Designing a minibinder against a RiboL-PSP-HEPN domain-containing protein

The target is a RiboL-PSP-HEPN domain-containing protein from Rhodobacterales.

Target sequence: MSEFENYSNELLQSSKEFLLQAKNSKSQVEEQRLFRASLTHAFFFLESQLNYIASHFENSVEFSTIEKSLLRERDIALEKGRFVITERQKYYNLEDRIEFLLARFAENLQKSKGDWFSNLKTSIAVRNRLVHPKNAHKITHADVERAILAALGCLSALYHAIFGKPFPPSALGLHLGPETQ

Starting binder, the first reference: MSLEEIIKENLERLALYFPEEAVEEARKVMEANGSPEEIIEEGERIAKEAQKTKGLTIKIFLFAMLVEHVRSLAR

A model of the two together, with the target as the first chain:
Amino acid sequence: MSEFENYSNELLQSSKEFLLQAKNSKSQVEEQRLFRASLTHAFFFLESQLNYIASHFENSVEFSTIEKSLLRERDIALEKGRFVITERQKYYNLEDRIEFLLARFAENLQKSKGDWFSNLKTSIAVRNRLVHPKNAHKITHADVERAILAALGCLSALYHAIFGKPFPPSALGLHLGPETQ
Amino acid sequence: MSLEEIIKENLERLALYFPEEAVEEARKVMEANGSPEEIIEEGERIAKEAQKTKGLTIKIFLFAMLVEHVRSLAR
């Protein structure tokens, strides 16, 4: 496997392993640590895959300057009468970046947004609560399962839209794959 | 690994991601070159050239991943 495929697989594998370990934990404190680790790794996996996809279009005439800004998460400036991409970071909403890619490549945007899309929205809300301790709720096994499966569903929708093929890791669902070592 | 083994394994990986027509294009390109280094150079050239034309998204990805795989397998 390529360097990125190994890295991406390790993020996904770690997410699944943390979830499995949480099932066997002996304390709520340990269980919550493992749920948080699993959830954050599911999002590391998803976002790394999105950035990988976007990196292939850096110089492509397929996208306008403003579209490249969204893909690369880099700001735009007006220089010598032309809009150009700068080195300044500009963060876009994760859902918006996903919808942009689906709208560009899917034959039918709404069909491409199956159950995984609402599950992903819910999972983003759970992730955001990790940084708001005053409003923190305990993370459940179902919350983490939902996030992993939503990430896989999202990437399946994207890979199908771009290539007409399934995303290979989705075939395993929540099952651990072979070790990469 | 031999060049033939590198090509075979790369095609097996590409077939997981890409439709048959794309995988066959990748095969022809790899088989037309005599070394992993030549495959990398040609793959990079094709991916870069494809970025200059609208509608070649699959080709950009195909040859980018082809090159990544050859680099990994040829180490």
């Amino acid at each position: 496997m390529s360097e990125f495929e190994n890295y991406s697989n390790e993020l996904l594998q770690s997410s699944k392993e943390f979830l499995l370990q949480a099932k066997n934990s002996k304390s709520q404190v340990e269980e919550q640590r493992l749920f948080r680790a699993s959830l954050t790794h599911a999002f590391f996996f998803l976002e790394s895959q999105l950035n990988y996809i976007a990196s292939h279009f850096e110089n492509s005439v397929e996208f306008s300057t403003i579209e490249k800004s969204l893909l690369r998460e880099r700001d735009i400036a007006l220089e010598k009468g032309r809009f150009v991409i700068t080195e300044r970071q500009k963060y876009y909403n994760l859902e918006d970046r996903i919808e942009f890619l689906l709208a560009r490549f899917a034959e039918n945007l709404q069909k491409s947004k199956g159950d995984w899309f609402s599950n992903l929205k819910t999972s983003i809300a759970v992730r955001n609560r990790l940084v708001h301790p005053k409003n923190a709720h305990k993370i459940t096994h179902a919350d983490v399962e939902r996030a992993i499966l939503a990430a896989l569903g999202c990437l399946s929708a994207l890979y199908h839209a771009i290539f007409g093929k399934p995303f290979p890791p989705s075939a395993l669902g929540l099952h651990l794959g072979p070790e990469t070592q | 690994m031999s060049l033939e083994e590198i090509i075979k394994e790369n095609l097996e990986r590409l077939a997981l991601y890409f439709p048959e027509e794309a995988v066959e294009e990748a095969r022809k390109v790899m088989e037309a070159n005599g070394s992993p280094e030549e495959i990398i150079e040609e793959g990079e050239r094709i991916a870069k050239e494809a970025q200059k034309t609208k509608g070649l998204t699959i080709k950009i990805f195909l040859f980018a991943m082809l090159v990544e795989h050859v680099r990994s397998l040829a180490r």

Nothing here is measured: every structure and every effect on binding is a model's prediction.

1. Does changing binder glutamine 51 to arginine and histidine 69 to tyrosine leave binding intact? Prediction: No, it greatly impairs binding. In the reference, Gln51 hydrogen-bonds to the backbone of target His56 and lies against target Asn59 and Ser60, while His69 hydrogen-bonds to target Glu5. The variant cannot be placed reliably on the target, and neither substitution can be blamed alone.

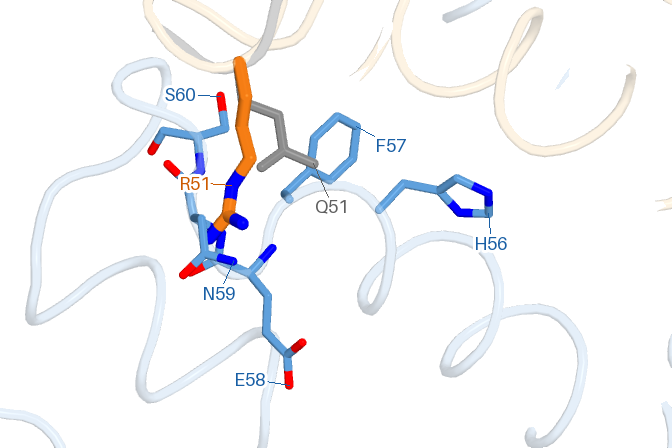
Glutamine 51 to arginine, overlaid on the reference pose near target His56, Asn59 and Ser60, with the old side chain gray, the new one orange and target residues blue. In every panel, a dashed line is a polar contact in that particular model; the text goes by what most predictions agree on, which may be fewer bonds.

2. Does binder histidine 69 to lysine bring about stronger binding than that of the reference? Prediction: No, binding weakens. Histidine rests against target Ser2 and Glu5, whereas lysine meets target Met1, which binder Arg13 no longer touches. Despite its positive charge, the lysine forms no salt bridge with Glu5, so a compact ring may fit better here.

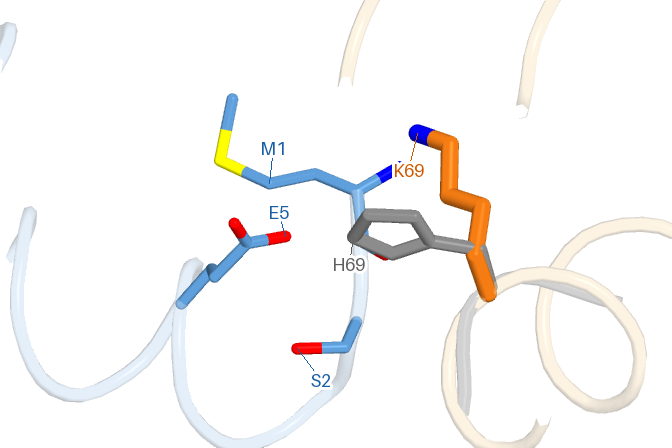
Histidine 69 to lysine, with target Met1, Ser2 and Glu5.

3. Could changing its methionine 65 to leucine give the binder a tighter hold? Prediction: No, a much looser hold. Methionine, in binder helix 4, only grazes target Glu5 and Tyr52. Leucine packs against Tyr52, but binder Gln51 loses its hydrogen bond to target His56, and binder His69 its packing against Glu5. The branched side chain may shift how the helix sits.

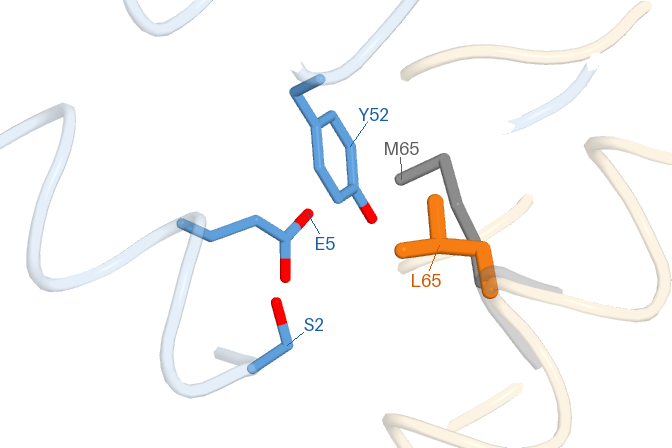
Methionine 65 to leucine, with target Ser2, Glu5 and Tyr52.

4. How does binder serine 72 to alanine affect the thermodynamic favourability of binding? Prediction: It goes up, and this variant becomes the reference. Serine, late in helix 4, hydrogen-bonds to the backbone of target Met1, while alanine merely brushes target Met1 and Ser2. The contacts do not explain the gain, though alanine's preference for helices may contribute.

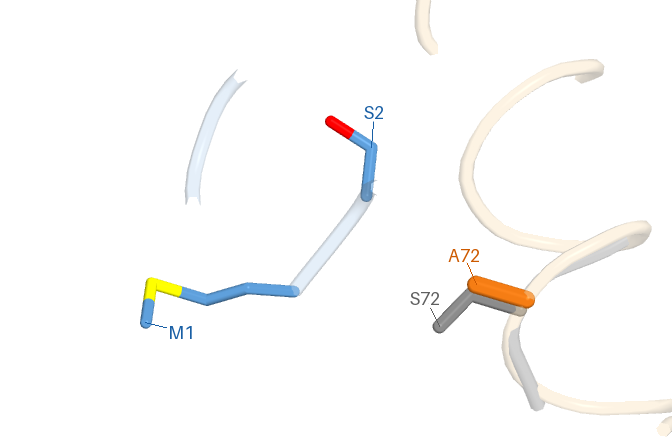
Serine 72 to alanine, with target Met1 and Ser2.

5. Would you expect binder isoleucine 60 to glutamine to destabilise the complex? Prediction: Yes, it is likely destabilised a great deal. Isoleucine, in helix 4, lies against target His56, and the glutamine variant has no dependable modelled placement. A polar amide is probably a poor replacement for hydrocarbon on this aromatic surface.

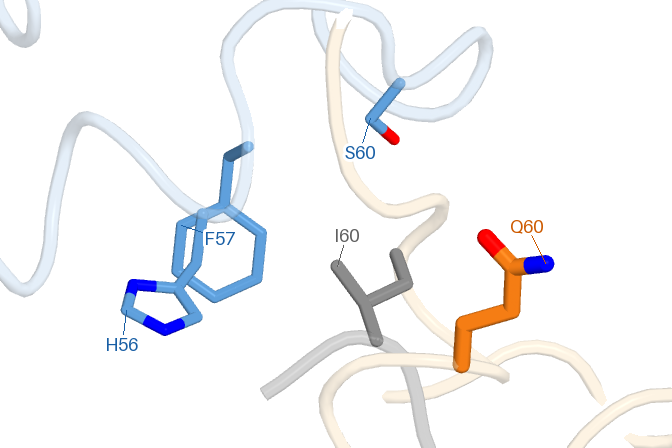
Isoleucine 60 to glutamine, with target His56, Phe57 and Ser60.

6. By your best estimate, does binder methionine 65 to lysine strengthen, weaken or preserve binding? Prediction: It weakens binding. Lysine turns a glancing contact with target Glu5 into a salt bridge, but binder Arg13 and Tyr17 lose their bonds to that glutamate, and Arg13 also leaves target Met1. The new charge seems to compete for a partner that is already engaged.

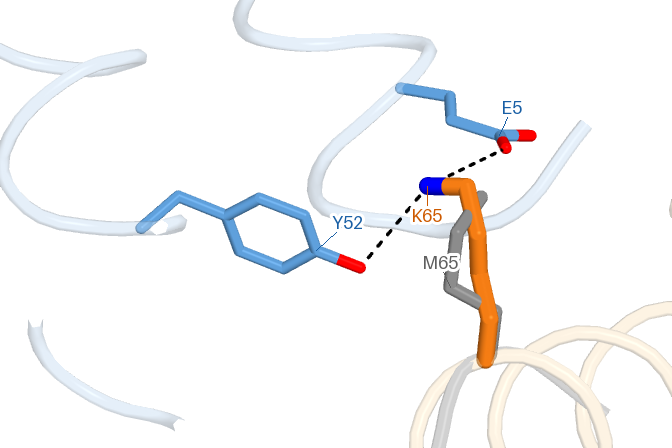
Methionine 65 to lysine, with target Glu5 and Tyr52.

7. Does binder phenylalanine 61 to tryptophan leave binding intact? Prediction: No, it severely impairs binding. Phenylalanine, in helix 4, sits among target Tyr52, Ile53, His56 and Phe163. Tryptophan also reaches target Phe57, Tyr159 and Ile162, but target Glu5 loses its salt bridge with binder Arg13 and its packing with binder His69. The larger ring may disturb the fit elsewhere.

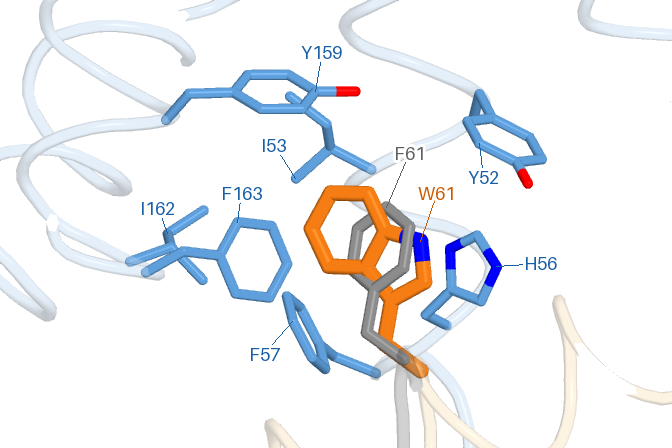
Phenylalanine 61 to tryptophan, with target Tyr52, His56, Phe57, Tyr159 and Phe163.

8. Does binder phenylalanine 61 to proline bring about stronger binding than that of the reference? Prediction: Yes, stronger binding results, making this the new reference. Proline keeps target His56 and Phe163, gives up Tyr52 and Ile53, and adds Phe57. In the preceding binder loop, Lys54 and Thr57 lose contacts, while Leu56 settles against target Glu62, Phe63 and Phe105. A small, rigid residue early in the helix may let that loop sit more favourably.

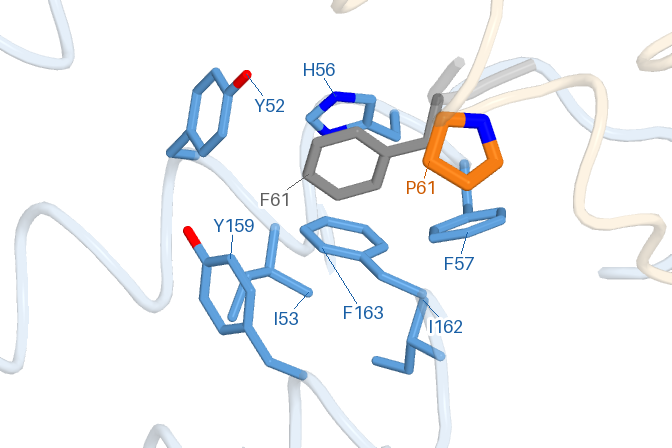
Phenylalanine 61 to proline, with target Tyr52, Ile53, His56, Phe57 and Phe163.

9. Could changing its arginine 13 to tyrosine and phenylalanine 18 to leucine give the binder a tighter hold? Prediction: No, a far looser one. In helix 1, position 13 trades target Met1 for a hydrogen bond to target Ser2 and packing against target Glu5. In the following loop, Leu18 retains the contact with target Phe163 and adds a backbone hydrogen bond to target Lys165. Binder His69 loses its bond to Glu5. Removing a positive charge near Glu5 may hurt, but the two effects cannot be separated.

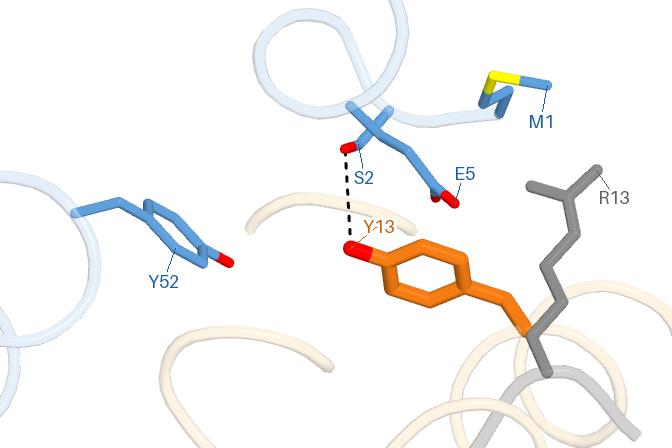
Arginine 13 to tyrosine, with target Met1, Ser2, Glu5 and Tyr52.

10. How is the favourability of binding affected by binder asparagine 10 to alanine together with glutamate 20 to aspartate? Prediction: It goes up, and both substitutions join the reference. Neither position, in helices 1 and 2 respectively, touches the target consistently before or after. Binder Tyr17 gains packing against target Glu5, and binder Met65 against target Tyr52, although binder His69 loses its hydrogen bond to Glu5. The benefit appears indirect and cannot be credited to either substitution alone.

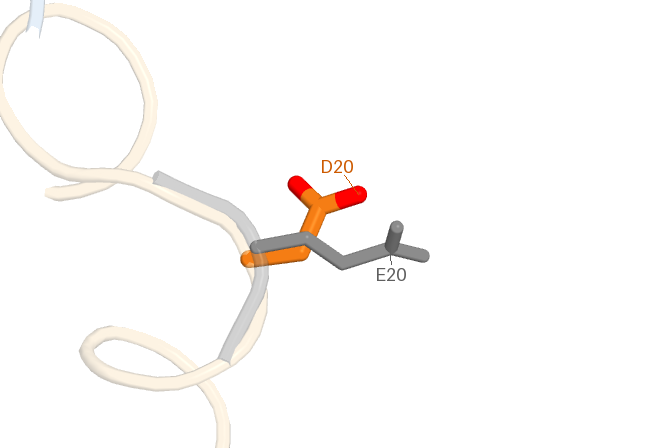
Glutamate 20 to aspartate, with no target residue near enough to draw.

11. Would you expect binder alanine 47 to valine to destabilise the complex? Prediction: No, stability likely stays about the same, and the reference keeps alanine. Neither side chain at this helix 3 position makes lasting contact with the target. Binder Gln51 loses its hydrogen bond to target His56, suggesting that this bond alone is not decisive.

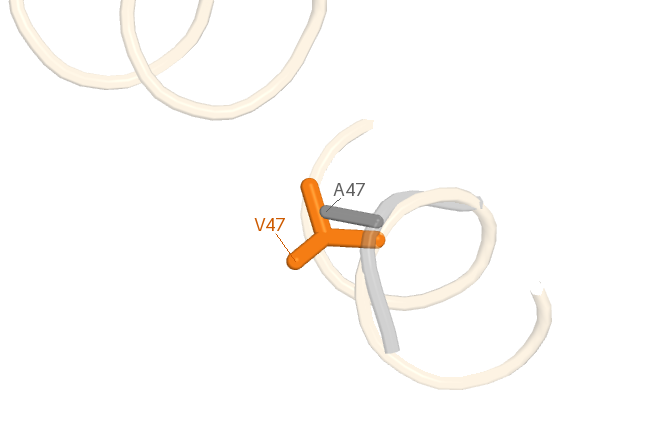
Alanine 47 to valine, with no target residue near enough to draw.

12. What is your best estimate for binder proline 19 to leucine: is binding strengthened, weakened or preserved? Prediction: Greatly weakened. This loop proline skims target Phe163, Gly164 and Lys165. Leucine packs against Lys165, and binder Ile58 gains contact with Phe163, but the backbone hydrogen bond between binder Tyr17 and Lys165 disappears. Proline's rigidity probably holds the neighbouring backbone in position for that bond.

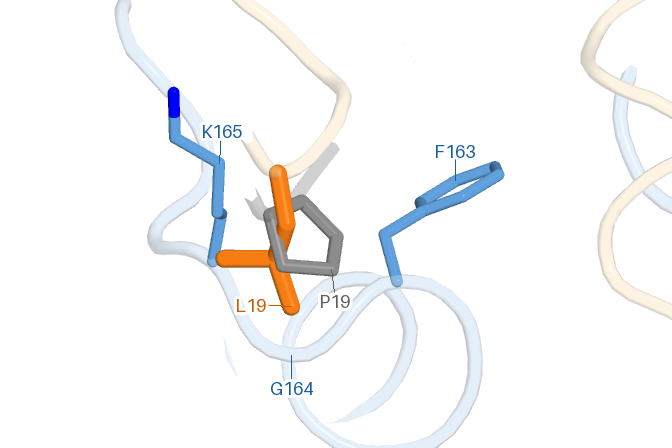
Proline 19 to leucine, with target Phe163, Gly164 and Lys165.

13. Does binder tyrosine 17 to glutamine leave binding intact? Prediction: No, it impairs binding badly. From the end of helix 1, tyrosine lies against target Glu5, Tyr159 and Pro168, hydrogen-bonds to Glu5 and pairs its backbone with that of target Lys165. Glutamine makes only faint contacts, and binder Gln51 slips off target Ser60. The site appears to need a broad ring as well as a polar tip.

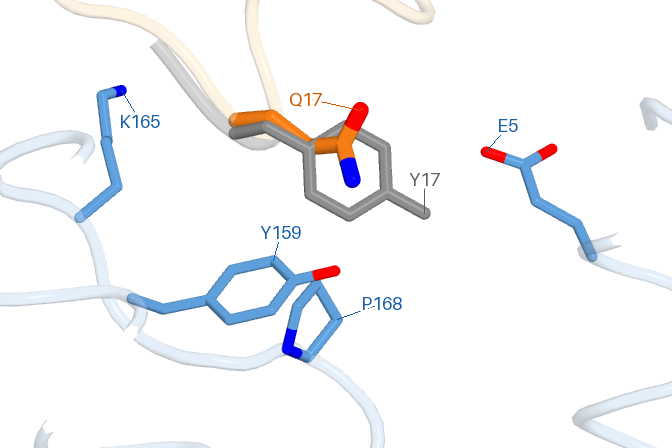
Tyrosine 17 to glutamine, with target Glu5, Tyr159, Lys165 and Pro168.

14. Does changing binder arginine 13 to histidine and tyrosine 17 to lysine produce stronger binding than that of the reference? Prediction: No, binding weakens sharply. His13 still touches target Met1, but the salt bridge to target Glu5 passes to Lys17. Lysine keeps target Tyr159 but lacks tyrosine's contacts with target Pro168 and Lys165, while binder Met65 gains target His56. Losing the ring could explain much of the drop, as in round 13, though histidine may contribute.

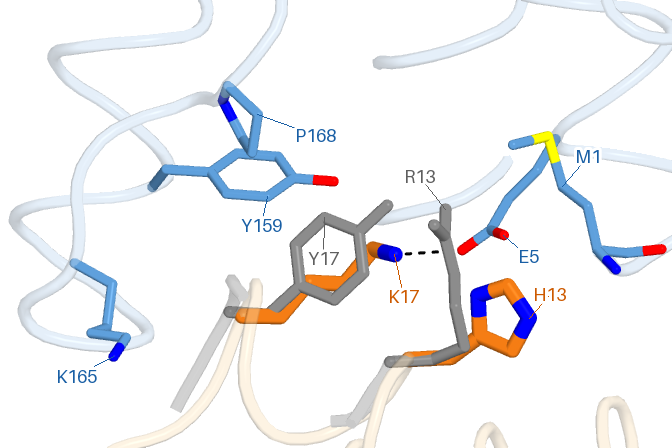
Tyrosine 17 to lysine and arginine 13 to histidine, with target Met1, Glu5, Tyr159, Lys165 and Pro168.

15. Could changing its arginine 13 to lysine and leucine 16 to phenylalanine tighten the binder's hold? Prediction: No, the hold loosens. Lys13 preserves the salt bridge to target Glu5 but leaves target Met1. Phe16, in helix 1, only grazes target Lys165, Pro166 and Pro168, as leucine does. Binder Glu68 and Ala72 gain contact with target Ser2, while binder Tyr17 loses its packing against Glu5. Charge alone may not replace arginine, although neither substitution is tested separately.

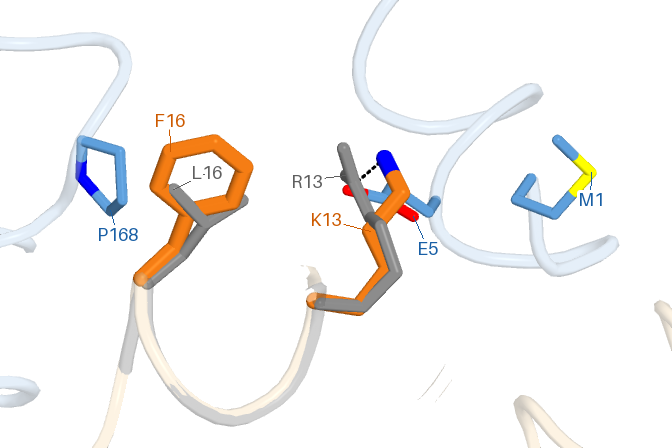
Arginine 13 to lysine and leucine 16 to phenylalanine, with target Met1, Glu5 and Pro168.

16. How does binder proline 61 to phenylalanine affect the thermodynamic favourability of binding? Prediction: It goes down steeply. The ring adds target Ile53 and Ile162 to proline's contacts, and binder Lys54 and Thr57 regain packing. However, binder Leu56 loses target Glu62 and Phe63, and binder Tyr17 loses its backbone bond to target Lys165. Together with rounds 7 and 8, this suggests that bulk here adds local contact at the expense of the wider fit.

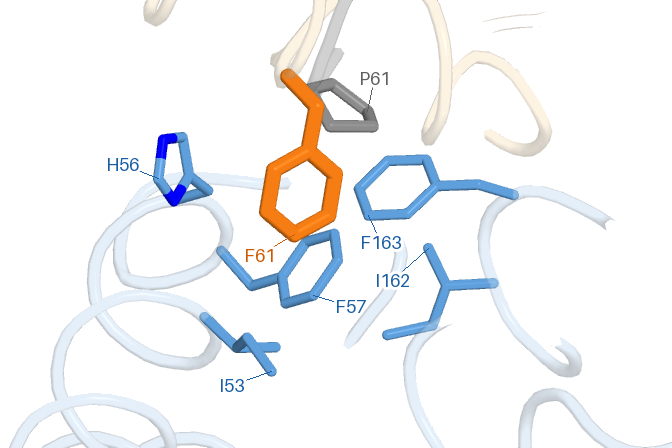
Proline 61 to phenylalanine, with target Ile53, His56, Phe57, Ile162 and Phe163.

The best design is the reference from round 10, which carries asparagine 10 to alanine, glutamate 20 to aspartate, phenylalanine 61 to proline and serine 72 to alanine. It is predicted to bind far better than the starting binder, with a confidently modelled interface.

Final binder: MSLEEIIKEALERLALYFPDEAVEEARKVMEANGSPEEIIEEGERIAKEAQKTKGLTIKIPLFAMLVEHVRALAR

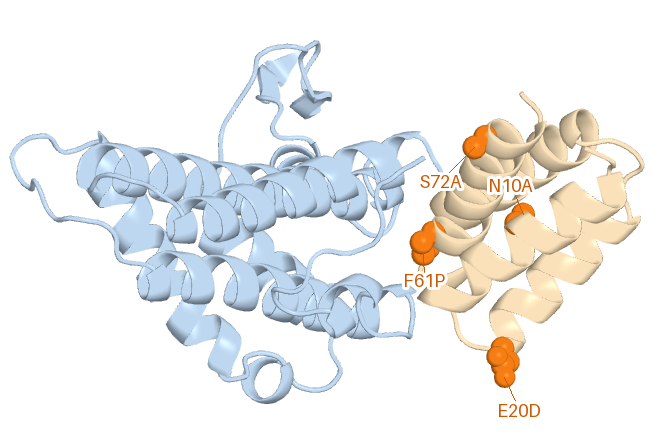
The final complex, with the target pale blue, the binder pale orange and side chains that differ from the start as orange spheres.

Around target Glu5, the predictions favour a binder with tyrosine at 17, combining a hydrogen bond with aromatic packing against target Tyr159 and Pro168. Arginine at binder position 13 supplies a salt bridge, though it is never varied alone. Nearby, binder Phe18 meets target Phe163, and binder Pro19 appears to support backbone pairing with target Lys165.

On the aromatic surface formed by target Tyr52, His56, Phe57 and Phe163, the predictions favour nonpolar binder residues of modest size: isoleucine at 60, proline at 61 and flexible methionine at 65. Binder Leu56 adds packing at one edge, and binder Gln51 and Glu68 add hydrogen bonds. Alanine is preferred to serine at binder position 72, and histidine to lysine at 69.

The predictions argue against giving the binder a large ring at 61, a polar amide at 17 or 60, leucine at 19, or branching or a competing charge at 65. A new contact is expected to help little if it costs the fit elsewhere.